The starting design was an 87-residue helical minibinder that lay with its first and third helices against valyl-tRNA synthetase from Burkholderia. All structures and outcomes described here were computed, so each verdict reflects a prediction and no affinity was measured.

Target sequence, possibly a single domain of the enzyme: MLAAIASGVLRDIRQAKSGAKVSMKAAVAVVRVGDTVKRLAALQQARDDLCDARHIGELVKAVSEPPCVDVTLG

Starting binder sequence: NEEEENRAEIRVLIRILQEIVREFAENAGSDDPDAAVFRRIVRTVVILIREAKKKSGEEREELIDQIEDYLQMLVRIVRKVIAENNQ

In silico complex, binder last:
């Protein structure tokens, strides 16, 4: 499912910023995404817009199952 | 700048929606029992995206939060359809 990881990344970032009680414009130092090769390739196509939309400094991708997302605020 | 970042956000949401719609179409039969609910939620997301484009600040962020919730609902519907195809 190609869109699930991107939707999940957006959600995890919003929840991290809300939990830390910071602005939705706050910097995100690193987002680490583990998923299949196919879904990571789809995520890569949206990388620039995704990083701009959520102020991500670094997007680190790794092949893994099950899918996982780790967000580090900056 | 903030305007560019807001446009990038809208582009990402639209791209995710388009991918979800394509995946549903690829996996669901023409008379899938979830098709009506799926289409209704898609229409709702389109409306919310149009509203979010007009707003700023907290009002915009609440709309984006709703959009993200609805996108997760659509993802769950597509996962269900895919799981049924694997039976």
């Amino acid at each position: 499912m190609l869109a699930a990881i991107a939707s999940g990344v957006l959600r995890d970032i919003r929840q991290a910023k809300s939990g830390a009680k910071v602005s939705m414009k706050a910097a995100v130092a690193v987002v680490r995404v583990g998923d299949t090769v196919k879904r990571l390739a789809a995520l890569q196509q949206a990388r620039d817009d995704l990083c701009d939309a959520r102020h991500i400094g670094e997007l680190v991708k790794a092949v893994s199952e099950p899918p996982c997302v780790d967000v580090t605020l900056g | 700048n903030e305007e560019e970042e807001n446009r990038a956000e809208i582009r990402v949401l639209i791209r995710i929606l388009q991918e979800i719609v394509r995946e549903f179409a690829e996996n669901a039969g023409s008379d899938d029992p979830d098709a009506a609910v799926f289409r209704r939620i898609v229409r709702t997301v389109v409306i919310l995206i149009r509203e979010a484009k007009k707003k700023s600040g907290e009002e915009r962020e609440e709309l984006i939060d709703q959009i993200e919730d609805y996108l997760q609902m659509l993802v769950r519907i597509v996962r269900k359809v895919i799981a049924e195809n694997n039976q």

On binder helix 1, Val12 and Ile16 covered a largely nonpolar target patch that included Ala3, Ala6, Leu10 and Leu50. Beside them, binder Glu9 and Arg11 formed salt bridges with target Arg54 and Asp49, respectively. Helix 3 turned the binder's acidic Glu61, Asp65, Glu68 and Asp69 toward target Arg11 and Arg14, with Glu68 also reaching target Arg54.

## Trial 1: R15K/I64D

R15K/I64D sharply reduced predicted binding. Binder Arg15 had hydrogen-bonded to the backbone of target Gln45, and binder Ile64 had rested against target Arg14. The variant could not be placed reliably on the target. Putting a charge at a hydrophobic position may have been costly, but neither substitution was tested alone.

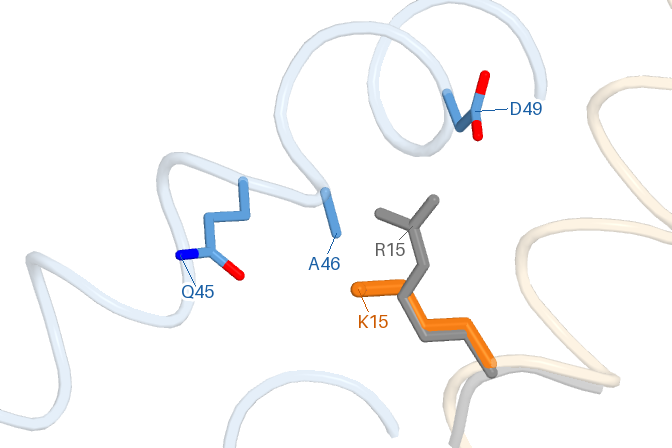
R15K, with the old side chain in gray, the new one in orange, and target Gln45, Ala46 and Asp49 in blue. Each close-up shows one of several predicted models, with close polar atoms joined by dashes; the discussion ignores those that don't recur across predictions.

## Trial 2: N6V/E19P

N6V/E19P was expected to hurt badly. Binder Asn6 had hydrogen-bonded to target Lys25, while binder Glu19 had only grazed target Leu2 and Ala3. No dependable binding arrangement emerged. Valine's side chain cannot hydrogen-bond and proline tends to break helices, so either could have contributed.

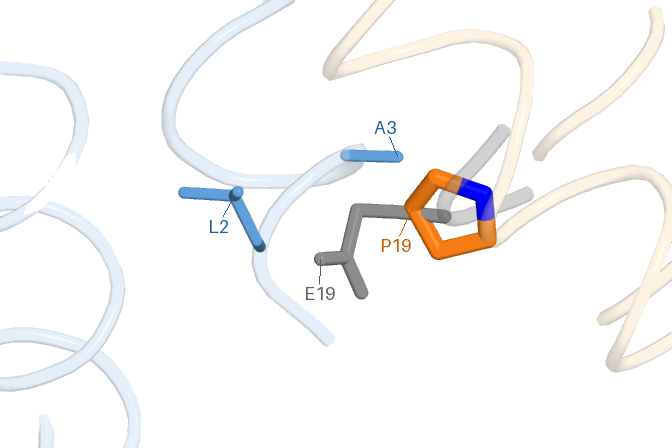
E19P beside target Leu2 and Ala3.

## Trial 3: R15M/I20A

With R15M/I20A, predicted binding improved, and this became the best design so far. Binder Met15 gave up arginine's hydrogen bond and lightly brushed target Ala6 and Ala46. Binder Ala20 made less contact with target Ala3 than isoleucine had, while binder Glu19 and Val75 now settled against that residue. Removing bulk may have let the helices seat better.

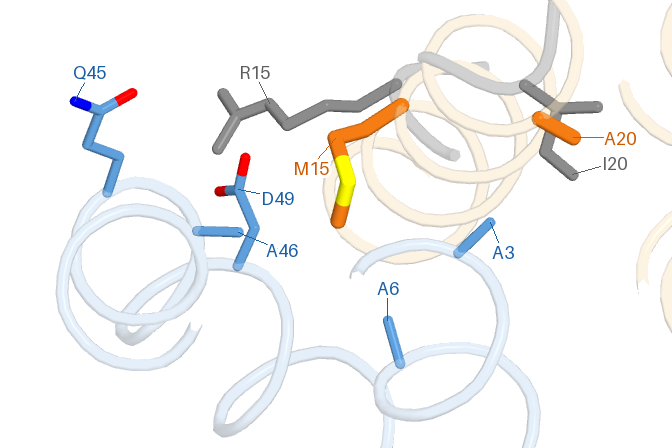
R15M and I20A with target Ala3, Ala6, Gln45, Ala46 and Asp49.

## Trial 4: E23Q/D69N

Adding E23Q/D69N to that design reduced predicted binding. Binder Gln23 stayed against target Met1 but lost glutamate's hydrogen bond to the target Leu2 backbone. At binder position 69, a salt bridge to target Arg11 became a hydrogen bond. Neutral amides probably suited these sites less well than acids.

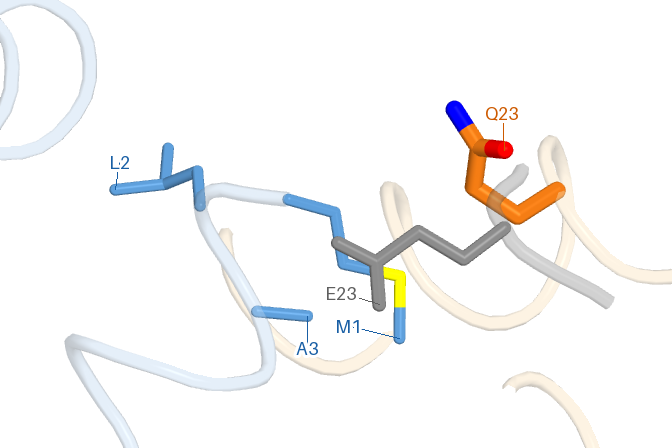
E23Q near target Met1, Leu2 and Ala3.

## Trial 5: A8G/R79H

Predicted binding was greatly reduced by A8G/R79H. Binder Ala8 had rested on target Asp49, whereas glycine only skimmed target Ala53. Binder position 79 had marginal contact before and after. Glycine removes a packing methyl group and favors helices less, a plausible but unisolated cause.

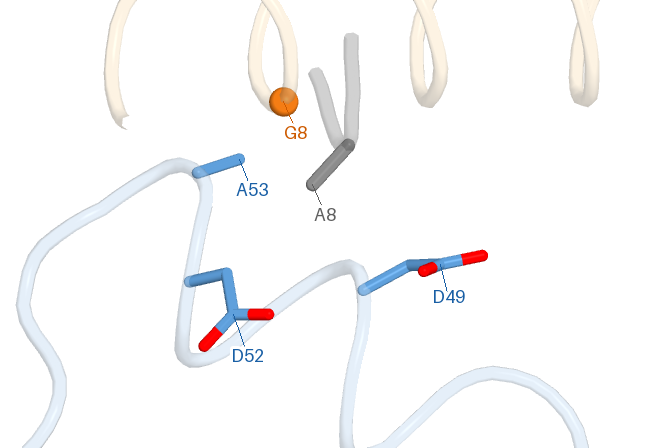
A8G with target Asp49, Asp52 and Ala53.

## Trial 6: E5H/D69E

The pair E5H/D69E was expected to hurt considerably. Binder His5 kept glutamate's contact with target His55 and added hydrogen bonds to it and to the target Asp52 backbone. However, binder positions 69 and 65 both lost their salt bridges to target Arg11. Those losses may have outweighed the gains, even though position 69 kept its charge.

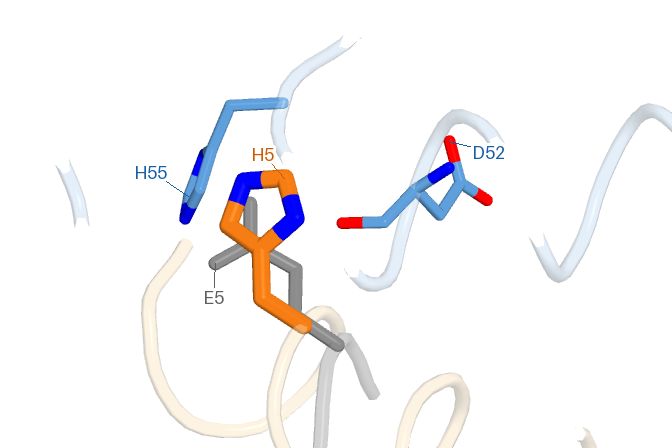
E5H beside target Asp52 and His55.

## Trial 7: E68A/V75L

E68A/V75L reduced predicted binding severely. Binder Glu68 had touched target Leu10 and bridged target Arg14 and Arg54, while binder Val75 had sat on target Ala3 and Ala4. The new complex was too uncertain to interpret. Losing the central acid is a likely cause, though the larger leucine may also have fitted poorly.

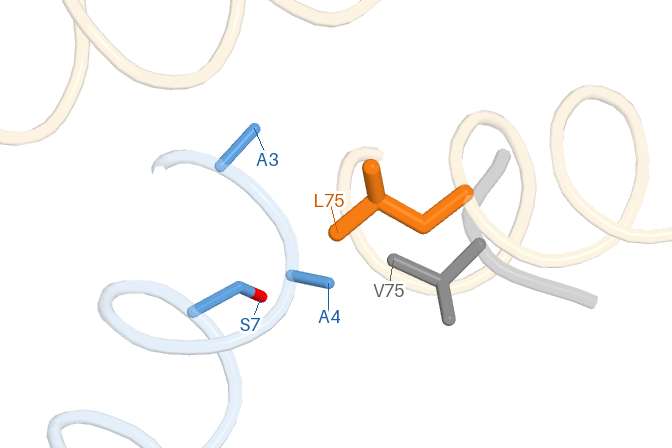
V75L near target Ala3, Ala4 and Ser7.

## Trial 8: E5I/E61I

After E5I/E61I, predicted binding was much reduced. Binder position 5 shifted from target His55 to Ala53. Binder Ile61 still touched target Met24 but could not keep the salt bridge to target Arg14. Binder Asp65 and Asp69 also lost their bridges to target Arg11, suggesting a wider disturbance of charge pairing along helix 3.

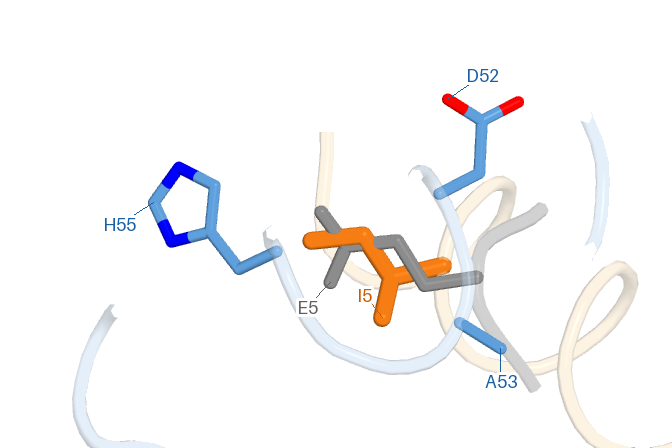
E5I with target Asp52, Ala53 and His55.

## Trial 9: D65M/E68Q

D65M/E68Q was expected to hurt a great deal. Binder Asp65 had paired with target Arg11, but methionine found no lasting partner. Binder Gln68 offered only a hydrogen bond to target Arg14 in place of salt bridges to Arg14 and Arg54. Glutamine is close to glutamate in shape, so charge probably mattered here.

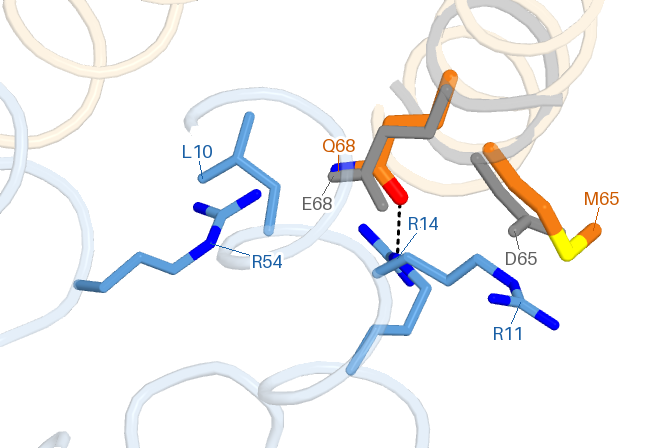
E68Q and D65M with target Leu10, Arg11, Arg14 and Arg54.

## Trial 10: E9D/E23Y

Combining E9D/E23Y strongly reduced predicted binding. The shorter binder Asp9 kept the salt bridge to target Arg54 but no longer lay against that side chain. Binder Tyr23 touched target Met1 without glutamate's hydrogen bond to the Leu2 backbone, and binder Gln72 lost its hydrogen bonding to target Ser7. A shorter reach at position 9 may have shifted the binder.

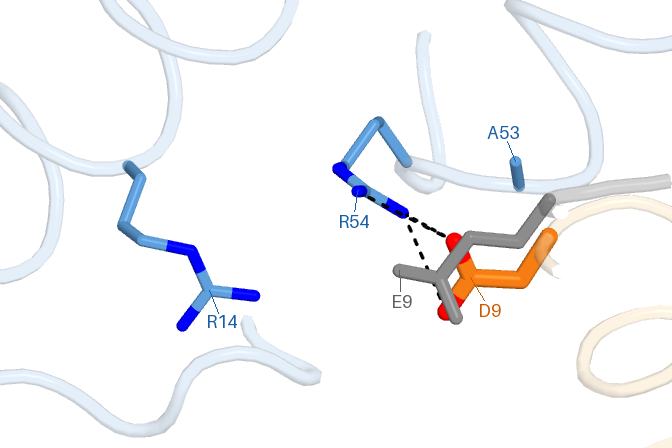
E9D among target Arg14, Ala53 and Arg54.

## Trial 11: V12L/Q72L

V12L/Q72L was expected to help, and both substitutions were carried forward. Binder Leu12 kept valine's contacts with target Leu10 and Leu50 but left the charged Asp49. Binder Leu72 traded hydrogen bonding to target Ser7 for packing against Ser7 and Arg11. Nearby salt bridges rearranged, with binder Asp69 gaining target Arg14 as binder Glu61 lost it. Better nonpolar fit at either site could explain the gain.

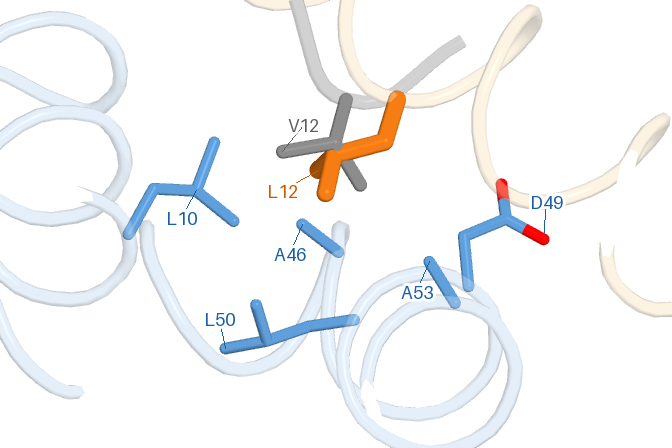
V12L with target Leu10, Ala46, Asp49, Leu50 and Ala53.

## Trial 12: E23W/E61W

Compared with the new best design so far, E23W/E61W reduced predicted binding. Binder Trp23 leaned on target Met1, replacing a hydrogen bond to its backbone. Binder Trp61 pressed against target Met24 and Lys25, which glutamate had scarcely reached. The added bulk at these edges apparently did not repay the loss of the acids.

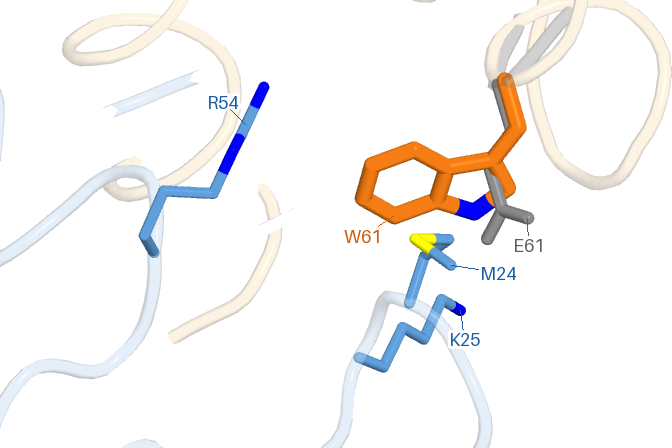
E61W near target Met24, Lys25 and Arg54.

## Trial 13: E9T/R79D

A large reduction in predicted binding followed E9T/R79D. Binder Glu9 had touched target Ala53 and formed a salt bridge with Arg54, whereas threonine only hydrogen-bonded to that arginine. Binder Ala8 slid from target Asp49 toward Asp52 and Ala53. Binder position 79 remained peripheral, making the lost charge pair the likelier explanation.

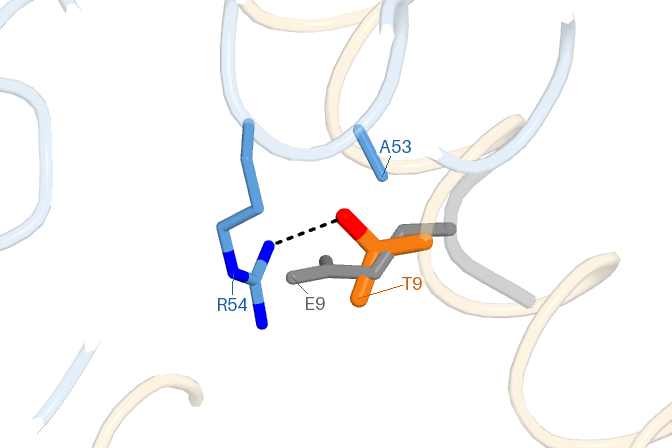
E9T beside target Ala53 and Arg54.

## Trial 14: A8K/V75A

A8K/V75A was expected to hurt substantially. Binder Lys8 gained a salt bridge to target Asp52 but gave up alanine's contact with Asp49. Binder Ala75 reached target Ala4, where valine had also covered Ala3. Both sites may depend on side-chain size in a way the new salt bridge could not offset.

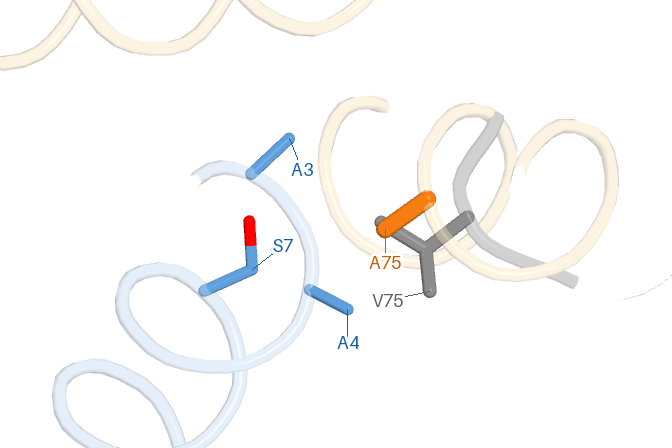
V75A with target Ala3, Ala4 and Ser7.

## Trial 15: E9T/G29P

With E9T/G29P, predicted binding was heavily reduced. Binder Thr9 again replaced the salt bridge to target Arg54 with a hydrogen bond, and binder Ala8 shifted as before. Binder position 29, in a loop, had no persistent target contact as glycine or proline. Similar results with different partners point toward E9T, although it was never tried alone.

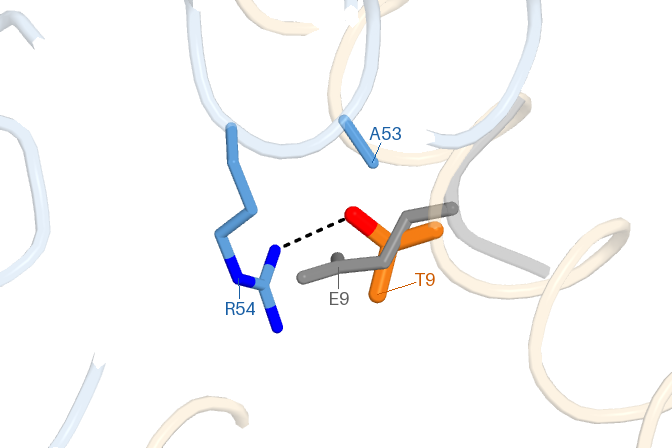
E9T shown with target Ala53 and Arg54.

## Trial 16: E19D/D65A

E19D/D65A improved predicted binding and was kept in the best design so far. Binder Asp19 retained glutamate's packing against target Leu2 and Ala3 and added hydrogen bonds to the backbone of Met1, Leu2 and Ala3. The start of a helix exposes backbone NH groups, which a short carboxylate can cap well. This may have outweighed the loss at binder position 65, where alanine gave up a salt bridge and nearly all contact with target Arg14, though the two effects were not separated.

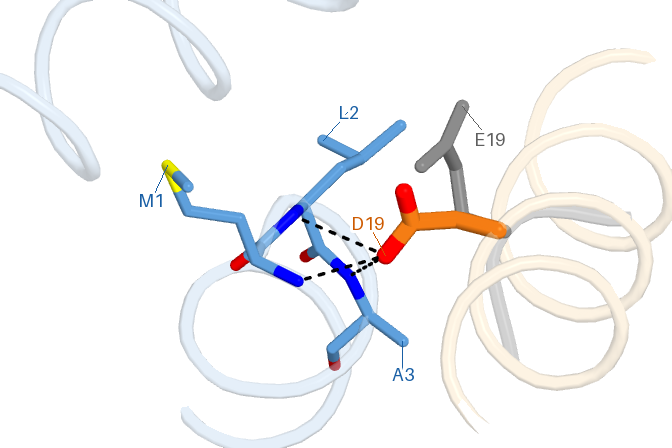
E19D beside target Met1, Leu2 and Ala3.

## Trial 17: E5D/E68R

E5D/E68R was expected to hurt severely. Binder Glu5 had hydrogen-bonded to target His55, and binder Glu68 had paired with target Arg14 and Arg54. The variant had no trustworthy placement, plausibly because the new arginine faced positive charges that repelled it.

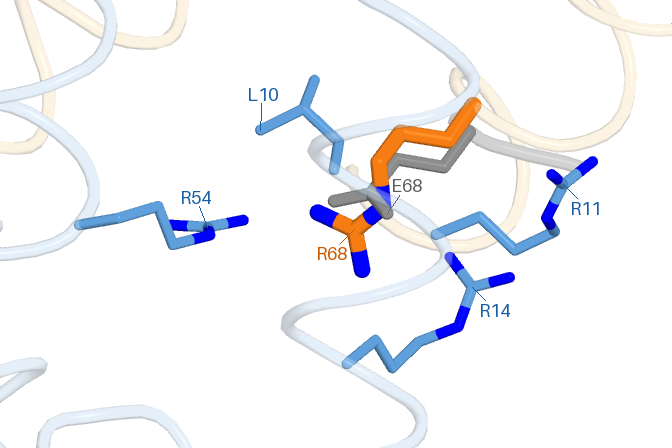
E68R among target Leu10, Arg11, Arg14 and Arg54.

## Trial 18: E5D/E61A

E5D/E61A left predicted binding essentially unchanged and was not adopted. Binder Asp5 kept the hydrogen bond to target His55, although it approached the similarly charged target Asp52. Binder Ala61 lost only faint contact with target Met24 and Lys25. The tolerance of E5D here suggests that E68R drove the previous trial's loss.

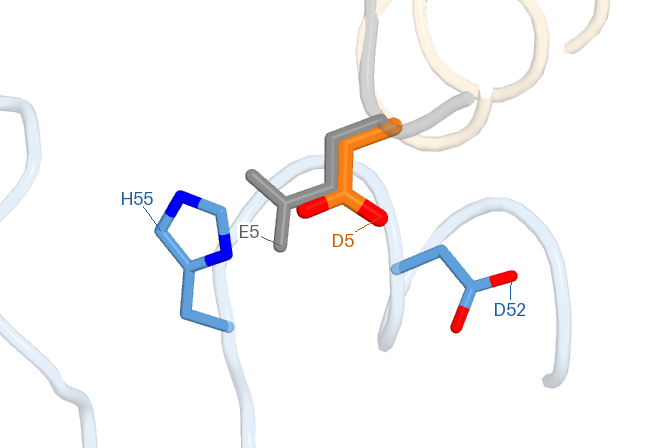
E5D near target Asp52 and His55.

## The resulting design

The overall best design came from trial 16 and carried V12L/R15M/E19D/I20A/D65A/Q72L. Its predicted binding was greatly improved over the start, and its interface was modelled with confidence.

Final binder sequence: NEEEENRAEIRLLIMILQDAVREFAENAGSDDPDAAVFRRIVRTVVILIREAKKKSGEEREELIAQIEDYLLMLVRIVRKVIAENNQ

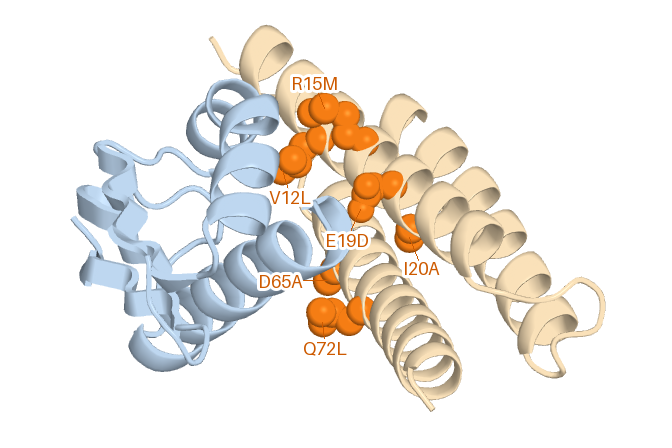
The whole final complex, with the target in pale blue, the binder in pale orange, and side chains that differ from the start as orange spheres.

## What this target wants

The predictions favored glutamates at binder positions 9 and 68, with Glu9 facing target Arg54 and Glu68 bridging target Arg14 and Arg54. Every variant that altered either fared far worse, though each also carried a second substitution. Acids at binder positions 61 and 65 appeared dispensable in the later designs.

Next to this charged center, the favored designs placed nonpolar side chains: binder Leu12 on target Leu10 and Leu50, Met15 on target Leu2 and Ala46, Ile16 on target Ala3 and Ala6, Leu72 on target Ser7 and Arg11, and Val75 on target Ala3 and Ala4. Polar groups held the edges, where binder Asp19 and Glu23 engaged the backbone at the start of the target chain, binder Arg11 paired with target Asp49, and binder Glu2 and Glu5 met target Lys25 and His55.

As far as paired substitutions can show, the predictions argued against neutralizing or reversing the binder's central acids, shortening Glu9, replacing Glu23 or Asp69, resizing Ala8 or Val75, and putting proline in helix 1. They also gave little reason to add a bulky or charged contact at the rim when it cost an existing interaction.